# Side-chain changes in a nanobody against a PaaI family thioesterase

The target is a PaaI family thioesterase from Nocardioidaceae, or possibly one domain of it. The site comprises its N-terminus, neighbouring helices and adjoining strands, and mixes hydrophobic with charged side chains.

Target sequence: MTTDRRADVVRAVFDLPLHRSLGLRPVADGDPSAGVELPVSEGTVNPSAVLHGGLVPLLLDVTCFLRLLEDLPEGSHAVTVSTSSSIIAAAREGDVVRCTAQVDRLGRTHAFLSAEVRVGDKVVATGQVVKAVVPG

Starting nanobody (VHH) sequence: QVQLVESGGGLVQAGGSLRLSCAASGFTFSLNPMGWYRQAPGKQRELVAAILSSGSADYADFVEGRFTISRGNAKNTVYLQMNSLSVEDTAVYYCATMIIDFYRGIYDYWGQGTQVTVSS

Numbering is sequential along each chain and follows no antibody scheme. All structures and shifts in binding described here are computed, and none has been checked by experiment.

In the starting model, binder CDR3 lies across target V9, V13 and F65 and reaches R5 and T80. CDR2 meets target D15, CDR1 touches target A12, L16 and P17, and the framework covers target M1. Each trial alters the parent sequence, meaning the best design at that point.

## 1. T97K

The T97K variant, set against the parent sequence, is predicted to be a far weaker binder. Binder T97 in CDR3 only grazes target M1, and with lysine there the nanobody cannot be placed reliably. So slight a contact does not explain the loss, though a long, charged side chain may fit poorly at the base of the loop. T97 stays.

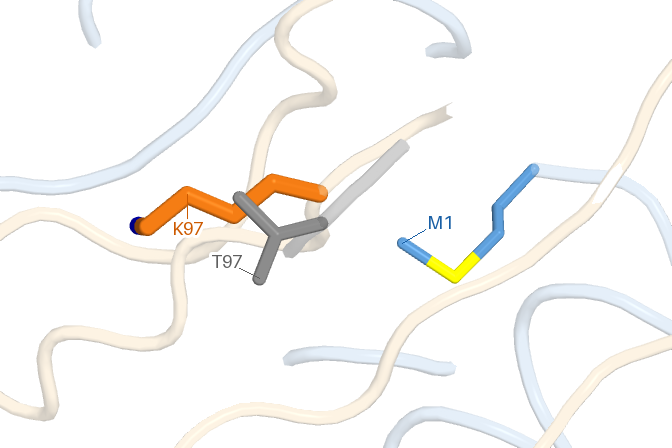
Binder change T97K near target M1, with the old side chain gray, the new one orange and the target blue. Here and below, any dashes link polar atoms that lie close in one sampled model; the text follows the consensus of the predictions, so the two can differ.

## 2. I106W/D108W

Put simply, I106W/D108W is expected to make the binder stick far less tightly. In the parent's CDR3, I106 rests against target R5, V9 and F65 and hydrogen-bonds through its backbone to R5 and H77, while binder D108 forms a salt bridge with R5. The variant has no dependable model. Crowding and loss of the negative charge are both plausible causes, and neither change is kept.

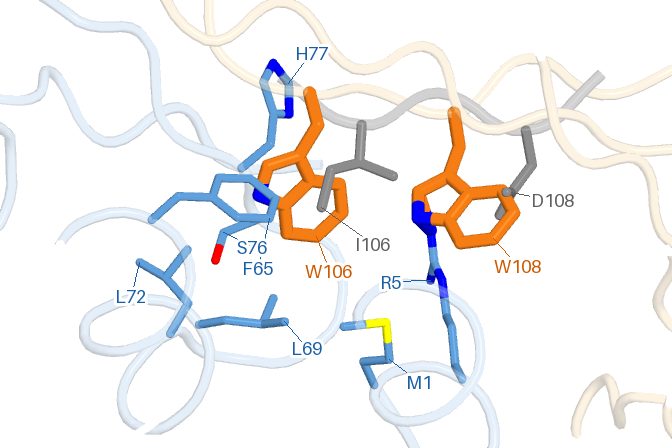
Binder changes I106W/D108W, with target residues including R5, F65 and H77.

## 3. L52V/S54Y

The L52V/S54Y variant is one to drop, as it is predicted to bind worse. Both CDR2 residues meet target D15 in the parent, L52 by packing and S54 by backbone and side-chain hydrogen bonds. The new contacts are uncertain. Valine has less reach than leucine, and tyrosine cannot put its hydroxyl where serine does, so either could disturb the fit around D15.

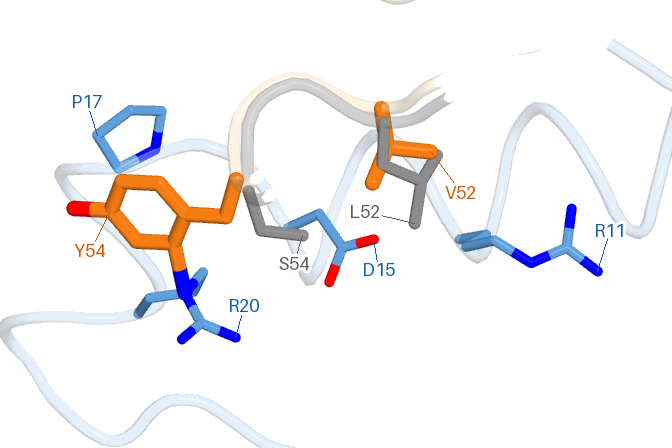
Binder changes L52V/S54Y beside target R11, D15, P17 and R20.

## 4. I106V

Compared with the parent sequence, the I106V variant is modelled as a roughly equivalent binder. Valine preserves this CDR3 position's packing against target R5, V9 and F65 and its backbone hydrogen bonds to R5 and H77. Binder F102 also gains a contact with target L16. The extra carbon of isoleucine appears dispensable, but without a gain the parent is unchanged.

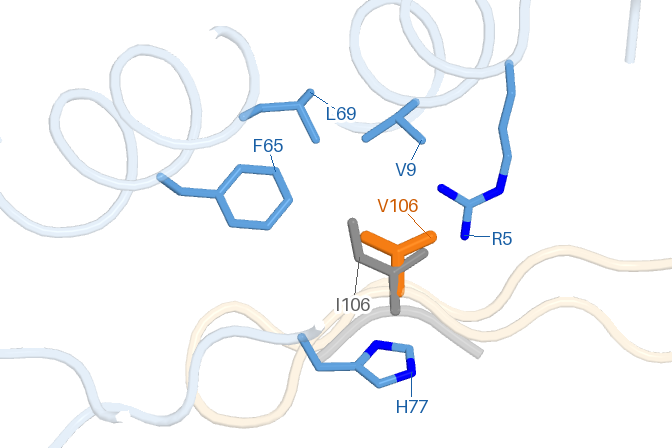
Binder change I106V among target R5, V9, F65, L69 and H77.

## 5. L52V/F102Y

L52V/F102Y is predicted to make the binder hold less tightly. Binder L52 touches target D15, while F102 in CDR3 sits among target V13, H19, D61, V62 and F65. No reliable arrangement emerges for the variant. A tyrosine hydroxyl may be hard to accommodate in that partly hydrophobic pocket, but this trial cannot separate its effect from that of shortening L52. Both changes are discarded.

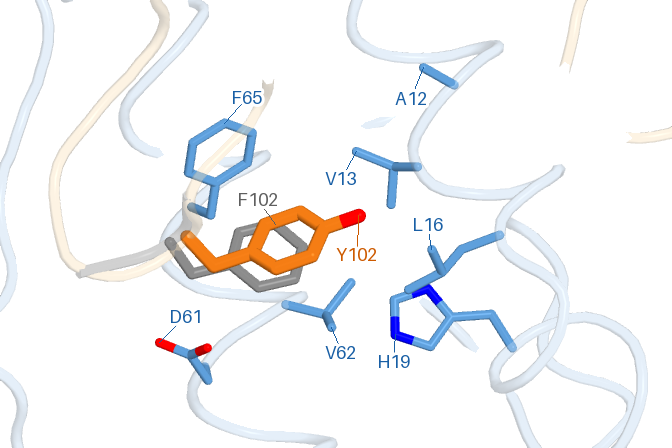
Binder change F102Y, with target residues including V13, H19, D61, V62 and F65.

## 6. L31A/S53A

The L31A/S53A variant is one to keep, with better predicted binding. In CDR1, alanine retains the contact of L31 with target P17 but gives up L16. In CDR2, A53 loses the serine's side-chain hydrogen bonds to target D15 and keeps the backbone bond, while binder S54 newly touches target R20.

The lost contacts do not explain a gain. Smaller side chains may let the loops settle more comfortably, although neither change can be credited alone. The pair enters the parent sequence.

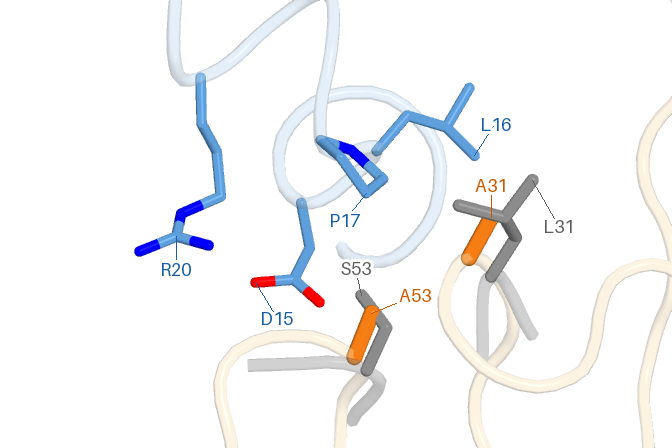
Binder changes L31A/S53A beside target D15, L16, P17 and R20.

## 7. D108A

Against the new parent sequence, the D108A variant is a far weaker binder by prediction. Alanine removes the CDR3 carboxylate that pairs with target R5, and the complex is no longer modelled with confidence. Because this change stands alone, it suggests that the salt bridge is an important anchor, whose loss may also have contributed in trial 2. D108 is retained.

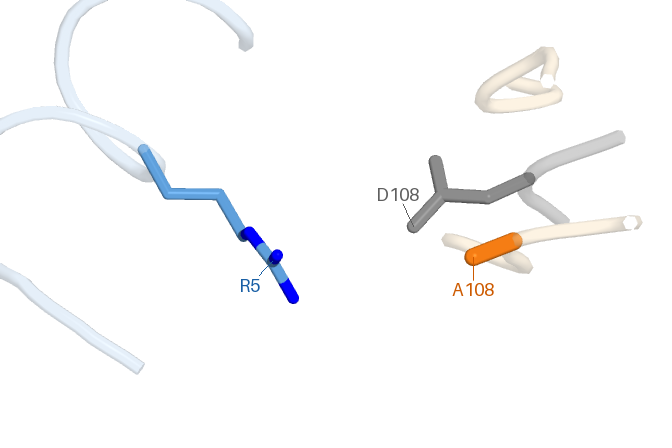
Binder change D108A opposite target R5.

## 8. I100Y/F102Y

In short, I100Y/F102Y greatly loosens the binder's predicted hold. In the parent's CDR3, I100 lies against target V9, A12, V13 and F65, and F102 fills the neighbouring pocket while its backbone bonds to target T80. The variant's placement is unresolved. Two tyrosines probably bring too much bulk or polarity to this largely nonpolar surface, though their separate effects are unknown. Neither is carried forward.

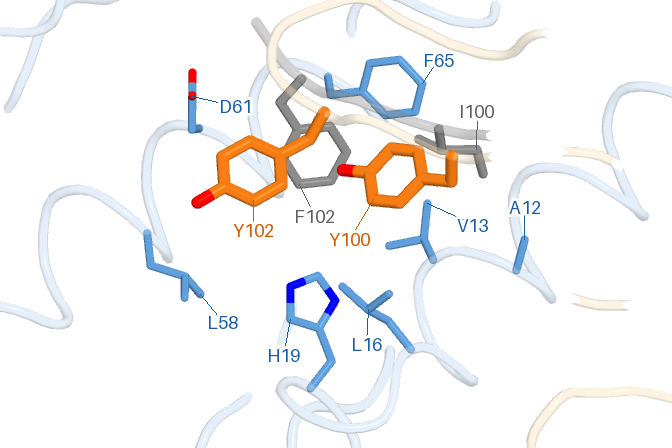
Binder changes I100Y/F102Y, with target residues including A12, V13, D61 and F65.

## 9. M98W

The M98W variant is dropped, since its computed binding is far worse. Binder M98 in CDR3 lies along a target helix at D8 and V9, whereas the tryptophan variant finds no convincing position. A flexible, unbranched methionine can follow a helical surface, and a rigid double ring may simply lack room there.

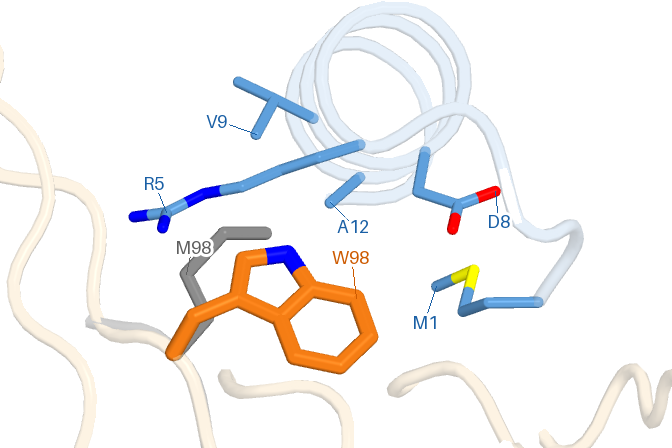
Binder change M98W near target M1, R5, D8, V9 and A12.

## 10. Y107H

The Y107H variant, set against the parent sequence, is predicted to be a stronger binder. Binder Y107 in CDR3 leans on target H77, but histidine makes no persistent target contact. Binder I106 now packs against H77, while I100 loses target A12 and F65, and binder F102 loses target H19. The loop may be adjusting around a smaller ring, but the contacts do not account for the gain. Y107H joins the parent sequence.

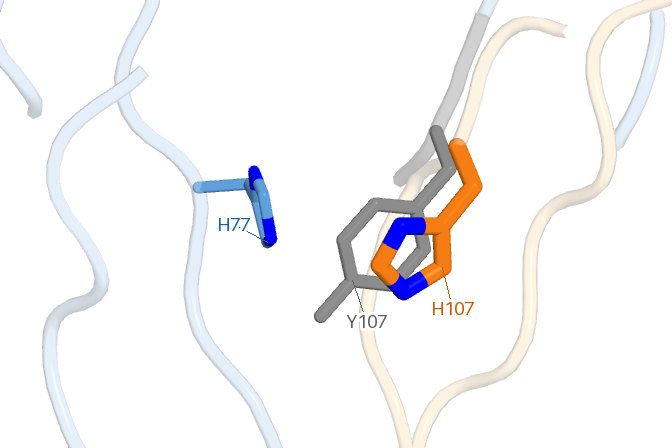
Binder change Y107H beside target H77.

## 11. L52V

On its own, L52V is expected to make the binder stick less tightly. Valine keeps the CDR2 contact with target D15 and adds one with R11. Binder D58 also gains a salt bridge to R11, and binder M98 reaches target M1. These added contacts leave the loss unexplained, though branching close to the backbone may suit this position poorly. L52V could therefore have contributed in trials 3 and 5, and leucine stays.

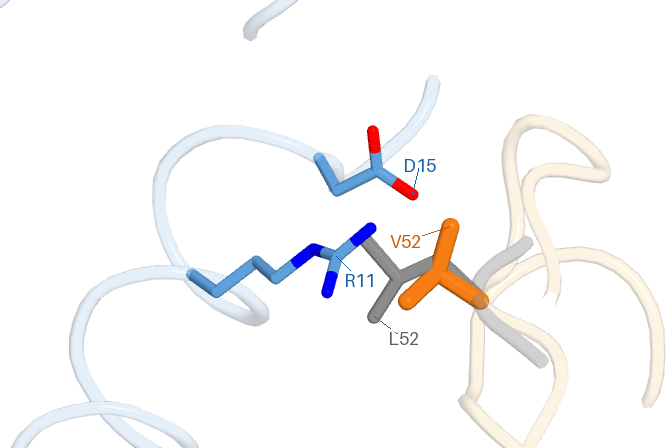
Binder change L52V beside target R11 and D15.

## 12. F102R

The F102R variant is set aside, with far worse predicted binding. In the parent, this CDR3 ring contacts target V13, D61, V62 and F65, and its backbone pairs with that of target T80. Arginine could in principle pair with D61, yet no trustworthy complex results. The pocket seems to prefer a nonpolar ring despite its acidic residue, which also fits the losses of both variants containing F102Y.

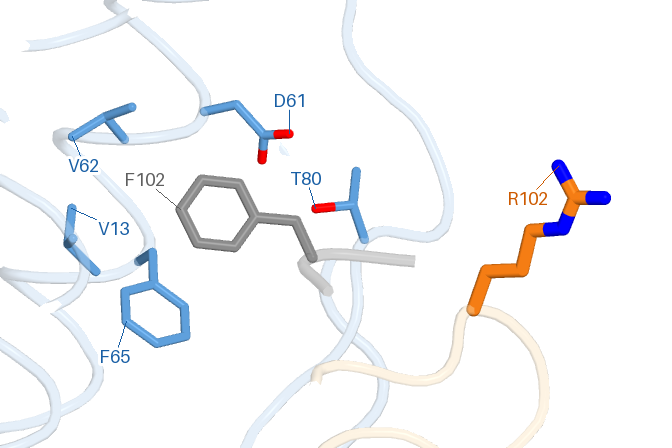
Binder change F102R, laid onto the parent's pose, with target V13, D61, V62, F65 and T80.

## 13. I100V

Relative to the parent sequence, the I100V variant is computed to be a stronger binder. In this parent, I100 of CDR3 touches only target V9, whereas valine meets both V9 and F65. A shorter hydrophobic side chain may let the loop seat more closely, consistent with the poor result when tyrosine occupies this position in trial 8. I100V is carried forward.

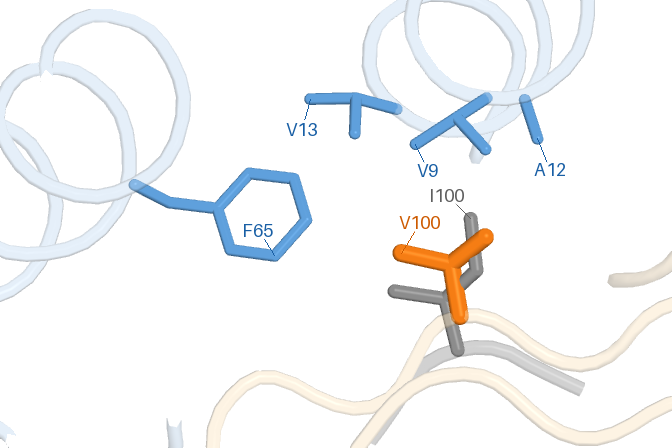
Binder change I100V among target V9, A12, V13 and F65.

## 14. D58E/T97R

Put simply, D58E/T97R is predicted to make the binder stick far less tightly. Neither D58 in CDR2 nor T97 in CDR3 has a lasting target contact in the parent, and the variant cannot be positioned with confidence, so contacts offer no explanation. The resemblance to T97K suggests that a long, positive side chain at binder position 97 disturbs the loop, although D58E may contribute. Neither change is adopted.

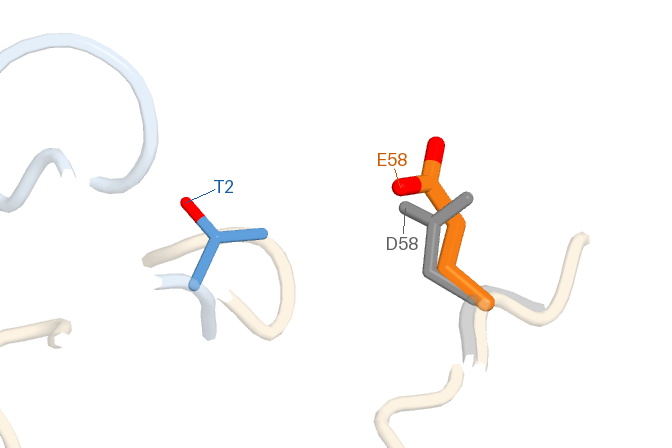
Binder change D58E, laid onto the parent's pose, near target T2.

## 15. S54K

The S54K variant is one to drop, as its modelled binding is worse. Lysine keeps the CDR2 backbone bond to target D15 and the contact with R20, but replaces the serine's side-chain hydrogen bond to D15 with packing and forms no salt bridge. Binder L52 also loses D15, and binder F102 loses a backbone hydrogen bond to target T80. A short hydroxyl probably suits this spot better than a long cation beside the positive R20.

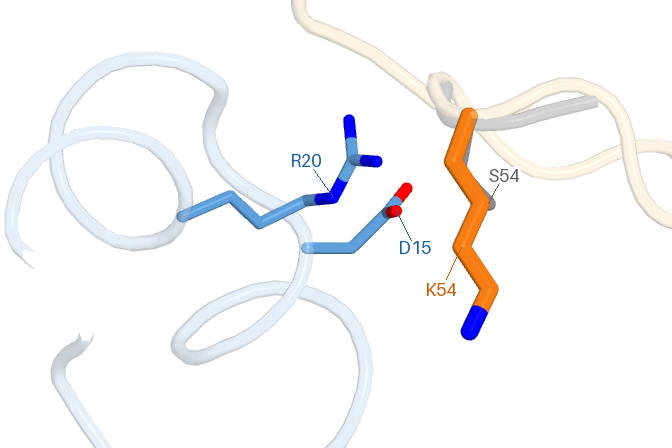
Binder change S54K beside target D15 and R20.

## What the target wants from a binder

The best design carries L31A/S53A/I100V/Y107H. It is predicted to bind far better than the starting nanobody, and its interface is modelled with confidence.

Final sequence: QVQLVESGGGLVQAGGSLRLSCAASGFTFSANPMGWYRQAPGKQRELVAAILASGSADYADFVEGRFTISRGNAKNTVYLQMNSLSVEDTAVYYCATMIVDFYRGIHDYWGQGTQVTVSS

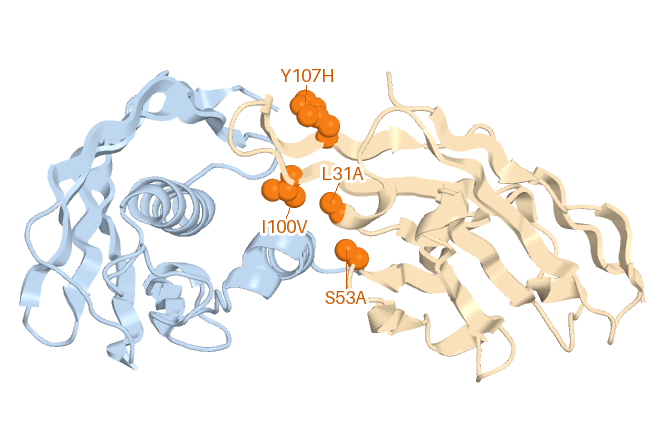
The whole final complex, with the target pale blue, the binder pale orange and the side chains that differ from the start as orange spheres.

The predictions favor a closely fitted, hydrophobic CDR3 over target V9, V13, V62 and F65. In the binder, that means flexible methionine at 98, compact valine at 100, phenylalanine at 102 and isoleucine or valine at 106. Polar anchors flank this patch: binder D108 pairs with target R5, the backbone of binder F102 bonds to target T80, and binder Y103 hydrogen-bonds to target D61.

Around target D15, they favor leucine at binder position 52 and serine at 54, while binder Y37, L47 and A50, which no trial varies, cover target M1. Alanines at 31 and 53, tested only together, and histidine at 107 are preferred despite giving up contacts. The predictions argue against removing the acid at 108, placing long positive side chains at 54, 97 or 102, and enlarging 98. Larger aromatic residues at 100, 102 and 106 also look unfavorable, although that evidence comes only from paired changes.